Editing a helical minibinder against a Flavobacterium PAS domain

The binder covers a stretch of β-sheet on a PAS domain-containing protein from an unclassified Flavobacterium, together with the helices at its edges. The surface is hydrophobic in the middle and polar around the rim. Nothing here has been made or measured: all structures and outcomes are computed predictions.

The target sequence, possibly one domain of the protein, is: MGILKGPDHVYELANELYLQLIDKRDIIGKTVKEVLPELETQGIFEILDTVYRTGETFSANEMLIKLDRYGNGKLVDAYLNFIYQAHRDANNNIDGILFFANDVTEQVLSRKKSKKEKKCIRI

The starting binder is: LRRRRRLRRFRRRFRRERRRLAREYGLPPLSAEYRRFLEQMGENLIRSVETEAEFELNNEILADQLRIFYRAAARAA

Folding the sequences together gives this model.
Amino acid sequence: MGILKGPDHVYELANELYLQLIDKRDIIGKTVKEVLPELETQGIFEILDTVYRTGETFSANEMLIKLDRYGNGKLVDAYLNFIYQAHRDANNNIDGILFFANDVTEQVLSRKKSKKEKKCIRI
Amino acid sequence: LRRRRRLRRFRRRFRRERRRLAREYGLPPLSAEYRRFLEQMGENLIRSVETEAEFELNNEILADQLRIFYRAAARAA
């Protein structure tokens, strides 16, 4: 979980669990585009821009996101639950985005495997 | 049935931790927007409680996520 600041979505705050999720360090002061350029082709920056412009919260459950966790250009599949909400100042102006992300890949793959096994067993 | 019991226990803990952290940070009542975020975050964490291992991990995640949320809410107040 953390906070993005401004229209360019600069990391202002991020907890250890988020850093482990993206497998990156020292992200504070960088934009989401600088840290996770692989998200550009996955519609994430358009979502962030829309939340920042409109103030409408976005959420997704079990959304497949491809991450460059090793920094080598090879993308790893992750299923994420995430929420982007406008962060507002004292004058009710949007000044950033409050974000939550949870890696649910094991939960998704385990559930899909269980359903497939039940189907295969039935005659 | 075991999953339904785990979900009920998780929901109770989520409510307890929210109340405890709200007292710790001394916050006024949350705005509707921040309350909705907290509720959506809680439902997302609850939906990921499928196994005992995932349940224990989600409890650590729950406490940490709630701390960050209330820190952000305190800055907006």
């Amino acid at each position: 979980m953390g906070i993005l600041k401004g229209p360019d979505h600069v990391y202002e705050l991020a907890n250890e669990l988020y850093l482990q999720l993206i497998d990156k360090r020292d992200i504070i002061g960088k934009t989401v585009k600088e840290v996770l350029p692989e998200l550009e082709t996955q519609g994430i920056f358009e979502i962030l821009d829309t939340v920042y412009r409109t103030g409408e919260t976005f959420s997704a459950n079990e959304m497949l996101i491809k991450l460059d966790r090793y920094g080598n250009g090879k993308l790893v599949d992750a299923y994420l639950n995430f929420i982007y909400q406008a962060h507002r100042d004292a004058n009710n102006n949007i000044d950033g985005i409050l974000f939550f992300a949870n890696d649910v890949t094991e939960q998704v793959l385990s559930r899909k495997k269980s359903k497939k096994e039940k189907k295969c067993i039935r005659i | 049935l075991r999953r339904r019991r785990r979900l009920r226990r998780f929901r109770r803990r989520f409510r307890r931790e929210r109340r405890r952290l709200a007292r710790e940070y001394g916050l006024p009542p949350l705005s509707a927007e921040y309350r909705r975020f907290l509720e959506q975050m809680g439902e997302n964490l609850i939906r990921s409680v499928e196994t005992e291992a995932e349940f224990e991990l989600n409890n650590e995640i729950l406490a940490d996520q709630l701390r960050i949320f209330y820190r952000a809410a305190a800055r907006a107040a």

Initially, the binder's second helix lies across the target's Ile83, Leu98 and Phe100, while its third rests against Met1, Asn15 and Leu17. Each step edits the current lead and is compared with it.

The first step changes glutamate 54 to aspartate, in the third helix, where the glutamate grazes the target's Gln107. The variant scores level with the starting design, which remains the lead. Asp54 settles against Gln107, but the binder's Ser48 loses its hydrogen bond there, so gain and loss may cancel.

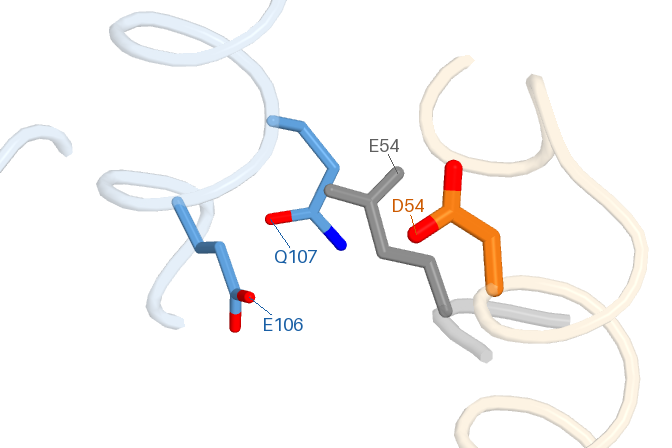
Glutamate 54 to aspartate near Glu106 and Gln107, with the old side chain gray, the new one orange and target residues blue. Throughout, dashed lines are the polar contacts of just the one model drawn; the discussion ignores those that don't recur across predictions.

Next comes glutamate 33 to leucine, in the second helix. The glutamate forms a salt bridge with the target's Arg88 and a backbone hydrogen bond to Gln85. This scores below the lead and is dropped. No reliable pose emerges, but leucine cannot pair with arginine, which suggests the charge matters.

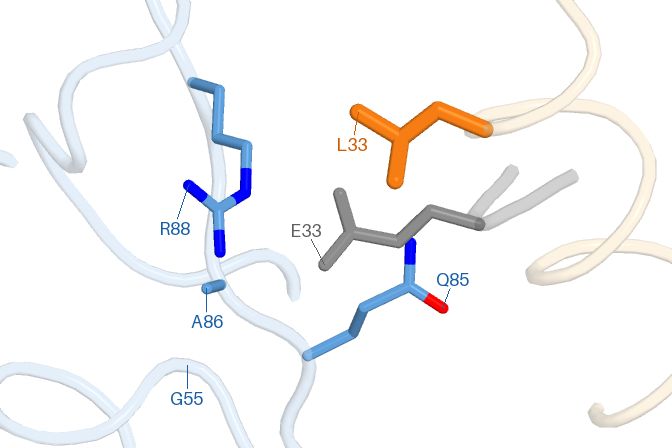
Glutamate 33 to leucine, with the target's Gln85 and Arg88.

The third step combines glutamine 40 to leucine, arginine 47 to tyrosine, glutamine 65 to glutamate and isoleucine 68 to serine. Gln40 brushes the target's Thr57 and Ile83, and Arg47 has no consistent partner. Gln65 hydrogen-bonds to the target's Met1 backbone, and Ile68 lies against Met1, Leu13 and Asn15.

Scoring above the lead, this variant replaces it. Leu40 now rests on the target's Ile83, Tyr47 meets Asn61 and Glu62, and both Glu65 and Ser68 hydrogen-bond to Asn15. Added hydrophobic and polar contacts could both help, though no single edit can take the credit.

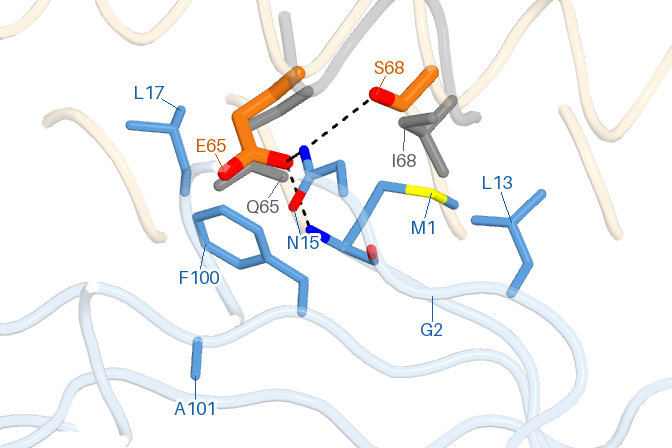
Glutamine 65 to glutamate and isoleucine 68 to serine, around the target's Met1, Asn15 and Leu17.

Serine 48 to glutamate alters a loop residue that hydrogen-bonds to the target's Glu62 and Asn81 and touches Val104. The result scores above the current lead and is kept. Glu48 lies against the target's Arg111, while the binder's Glu50 gives up its salt bridge there. An acid may suit that positive neighbor, although Glu48 shows no salt bridge itself.

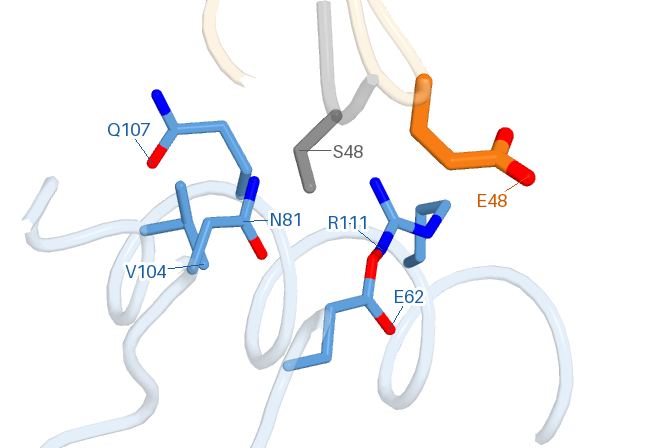
Serine 48 to glutamate among the target's Glu62, Asn81 and Arg111.

In the second helix, asparagine 44 to glutamine lengthens a residue touching the target's Asn81, Ile83 and Phe100. It scores above the lead and carries forward. Gln44 keeps those contacts and adds hydrogen bonds to the backbone of the target's Ala60 and Phe82. The extra methylene probably brings the amide within reach of them.

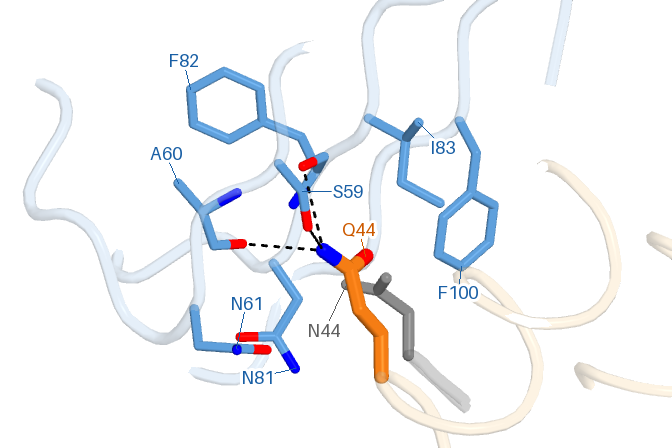
Asparagine 44 to glutamine beside the target's Ala60, Asn81 and Phe82.

Isoleucine 61 to asparagine changes a third-helix residue that now only skims the target's Leu17 and Asn102. The score falls below the lead's, so isoleucine stays. Asn61 is equally peripheral, and the contacts do not explain the drop.

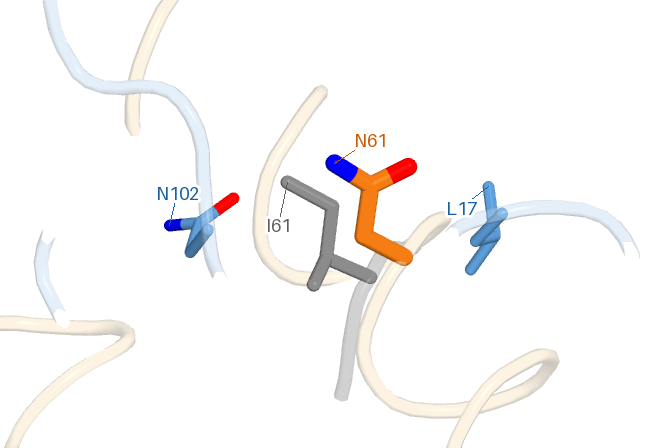
Isoleucine 61 to asparagine near the target's Leu17 and Asn102.

Phenylalanine 37 to methionine edits the center of the interface, where the ring sits on the target's Ile83, Gln85, Leu98, Phe99 and Phe100. This variant scores far below the lead and is discarded. Met37 reaches the same residues, but the binder's Tyr34 loses its hydrogen bond to His87, and its Leu45 leaves Phe100. A rigid ring may seat the helix better than a flexible chain.

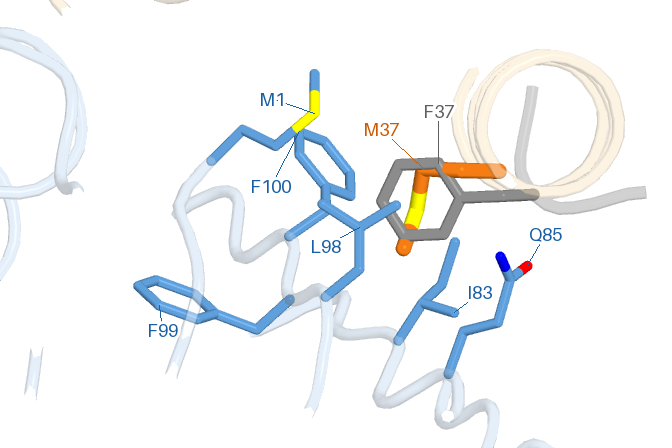
Phenylalanine 37 to methionine over the target's Ile83, Leu98 and Phe100.

The eighth step joins arginine 36 to aspartate, methionine 41 to asparagine, glutamate 65 to glutamine and serine 68 to valine. On the target, Arg36 grazes Gln85, Met41 covers Phe100, and Glu65 and Ser68 bond to Asn15. The combination scores far below the lead and is set aside, with no dependable pose. Lost hydrophobic cover or disrupted hydrogen bonds could be responsible.

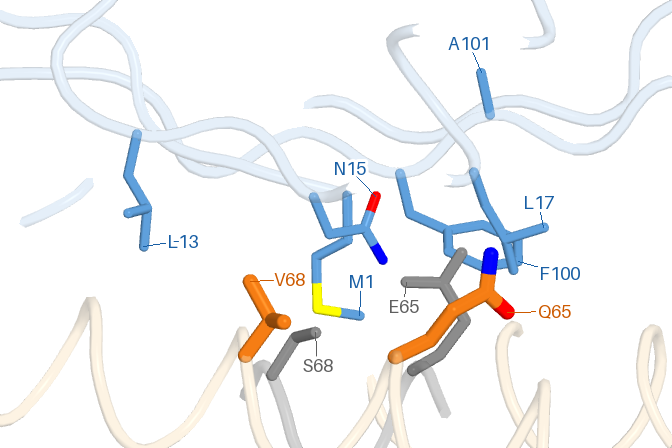
Glutamate 65 to glutamine and serine 68 to valine near the target's Met1 and Asn15.

Glutamine 44 to leucine comes with tyrosine 47 to phenylalanine, glutamate 65 to aspartate and alanine 72 to glycine. Gln44 and Glu65 bond to the target's backbone, Tyr47 lies on its Asn61 and Glu62, and Ala72 hardly reaches its Ile3 and Leu13. The lead stays, as these edits score far below it. Leu44 cannot make the amide's hydrogen bonds, Asp65 leaves the target's Leu17, and Phe47 keeps tyrosine's contacts. Glycine may also loosen the helix, but the effects cannot be separated.

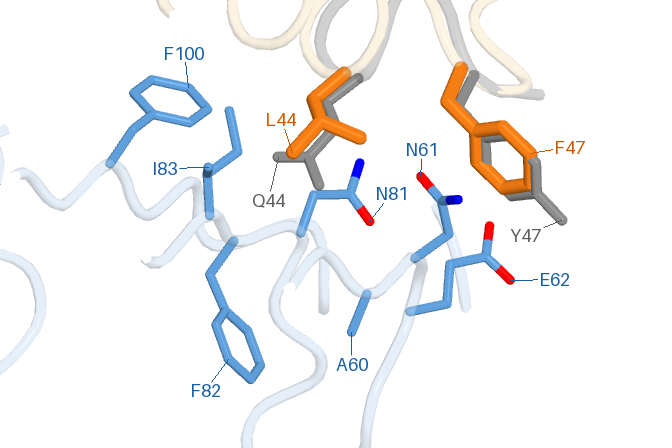
Glutamine 44 to leucine and tyrosine 47 to phenylalanine, with the target's Ala60, Glu62 and Phe82.

The tenth step brings glutamate 33 to glutamine, phenylalanine 37 to isoleucine, leucine 40 to phenylalanine and glutamate 65 to aspartate. The old residues engage the target's Arg88, central hydrophobic patch, Ile83 and Asn15, respectively. Its score lands far below the lead's, and it is abandoned. Phe40 touches more of the sheet, but the Arg88 salt bridge disappears, as do the binder's hydrogen bonds from Tyr34 to His87 and Gln44 to Ala60. Broader contact apparently fails to offset the losses.

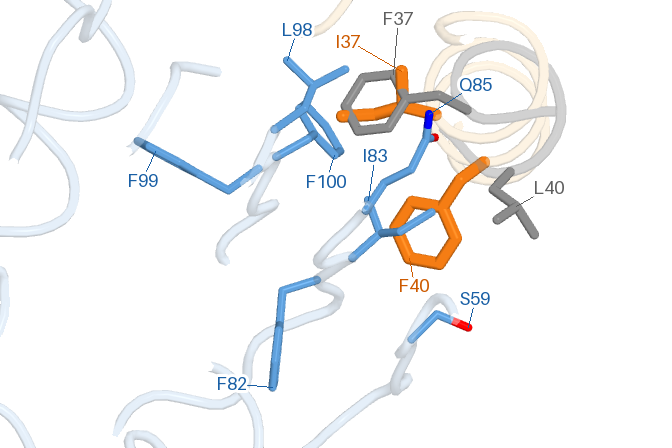
Phenylalanine 37 to isoleucine and leucine 40 to phenylalanine on the target's Ile83 and Phe100.

Glutamate 33 to leucine returns on the current lead, where the glutamate still pairs with the target's Arg88. It scores far below the lead and is not kept. Leu33 lies against the target's His87 and Leu98, a contact that seems a poor substitute for the salt bridge.

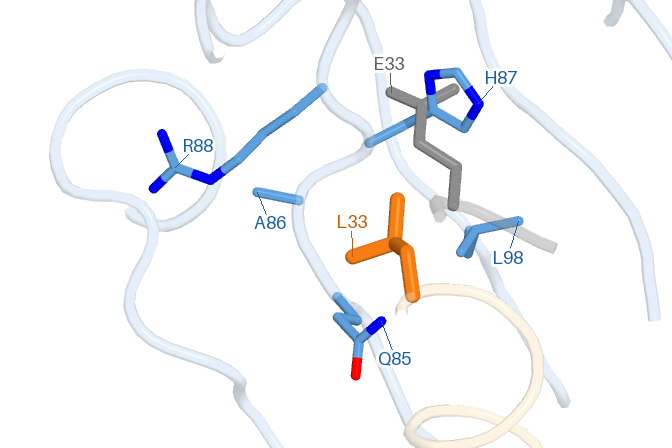
Glutamate 33 to leucine near the target's His87, Arg88 and Leu98, with the old binder laid onto the new pose.

Leucine 62 to methionine concerns a third-helix residue with no lasting target contact. The variant scores above the lead and takes its place. Met62 has no regular target partner either, so the interface offers no explanation; packing within the binder is one possibility.

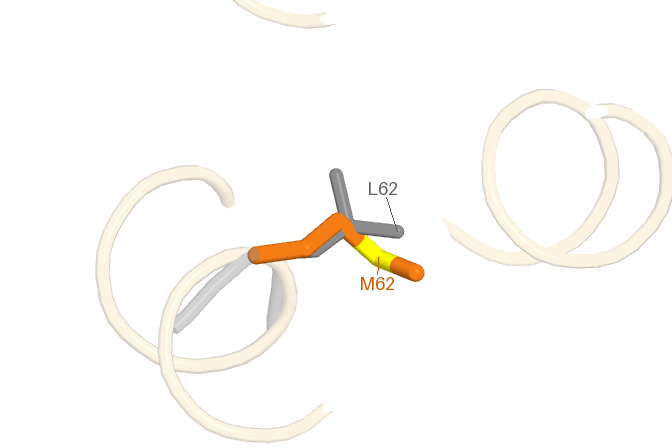
Leucine 62 to methionine, with no target residue close enough to draw.

Glutamate 48 to leucine, aspartate 64 to methionine, glutamate 65 to serine and phenylalanine 69 to glutamate follow together. The originals touch the target's Arg111, Leu17, Asn15 and Met1, respectively. This set scores far below the lead and is dropped. Its pose is uncertain, though disturbing so much of the third helix's contact surface is a plausible cause.

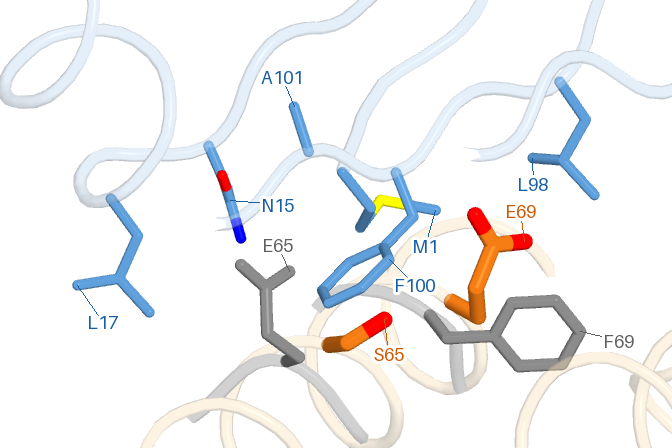
Glutamate 65 to serine and phenylalanine 69 to glutamate near the target's Met1 and Asn15, with the variant laid onto the earlier pose.

Another step groups arginine 36 to asparagine, leucine 45 to lysine, valine 49 to threonine and glutamate 54 to tyrosine. Leu45 rests on the target's Phe100 and Glu54 on Gln107, while Arg36 and Val49 brush Gln85 and Gln107. Scoring far below the lead, the group is discarded. No trustworthy pose results; a charge beside the target's Phe100 is one suspect among the edits.

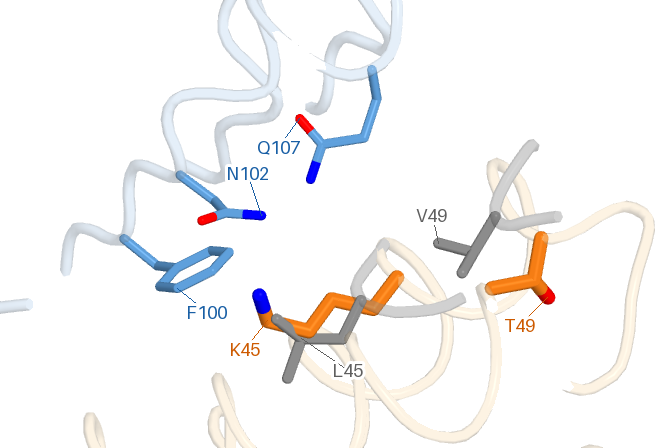
Leucine 45 to lysine and valine 49 to threonine by the target's Phe100 and Gln107.

Leucine 40 to tyrosine enlarges a side chain resting on the target's Ile83. The score is far below the lead's, and leucine remains. Tyr40 still meets Ile83, but the binder's Tyr34 loses its bond to His87, and its Gln44 those to Ala60 and Phe82. Similar losses accompanied phenylalanine here, suggesting that a ring displaces the helix.

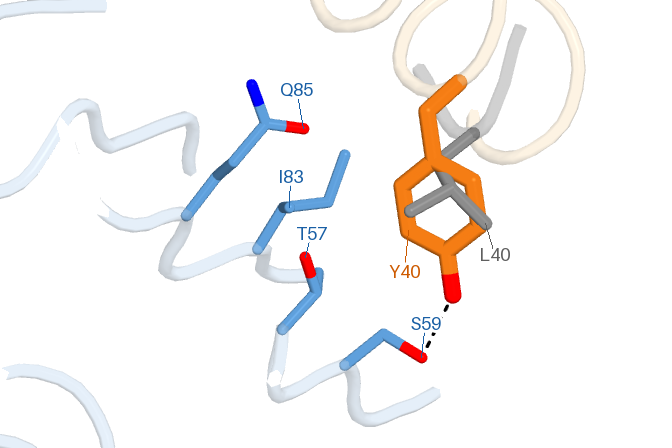
Leucine 40 to tyrosine beside the target's Thr57 and Ile83.

Glutamate 48 to asparagine revisits the loop residue lying against the target's Arg111. It scores far below the lead and goes no further. Asn48 bonds to the target's Glu62, as serine did, and the binder's Tyr47 loses its backbone bond to Gln107. This position appears better served by reaching Arg111.

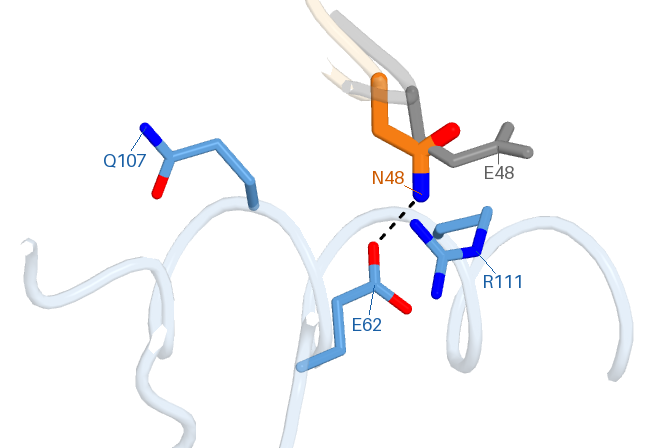
Glutamate 48 to asparagine, with the target's Glu62, Gln107 and Arg111.

Glutamate 65 to methionine replaces a residue that hydrogen-bonds to the target's Asn15 and Met1 backbone and touches Leu17 and Phe100. The variant scores far below the lead, which stands. Met65 retains hydrophobic contact but loses those bonds, and the binder's Gln44 releases Ala60 and Phe82. The carboxylate probably helps hold the whole binder in position.

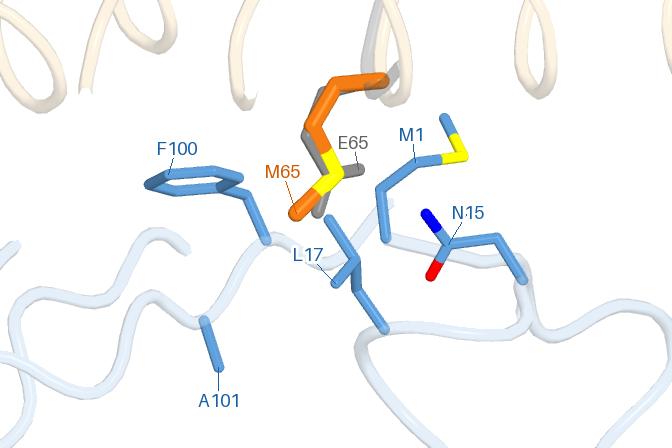
Glutamate 65 to methionine among the target's Met1, Asn15 and Leu17.

The best design carries Leu40, Gln44, Tyr47, Glu48, Met62, Glu65 and Ser68. It scores far above the start, with a confidently predicted interface.

Its sequence is: LRRRRRLRRFRRRFRRERRRLAREYGLPPLSAEYRRFLELMGEQLIYEVETEAEFELNNEIMADELRSFYRAAARAA

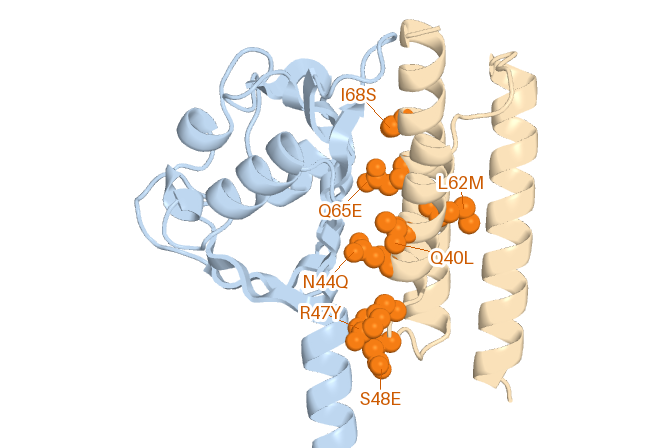
The final complex, with the target pale blue, the binder pale orange and side chains that differ from the start as orange spheres.

For this target, the predictions favor a hydrophobic center held in place by polar contacts. The target's Ile83, Leu98 and Phe100 suit an aromatic ring at binder position 37, leucine at 40, and nonpolar residues at 41 and 45, though those two were edited only in combinations. Around them, the models prefer glutamate at 33 for the target's Arg88, glutamine at 44 for the Ala60 and Phe82 backbone, glutamate at 48 beside Arg111, and glutamate at 65 for Met1 and Asn15. They argue against rings at 40, methionine at 37, short neutral residues at 48, and hydrophobic replacements for the polar anchors.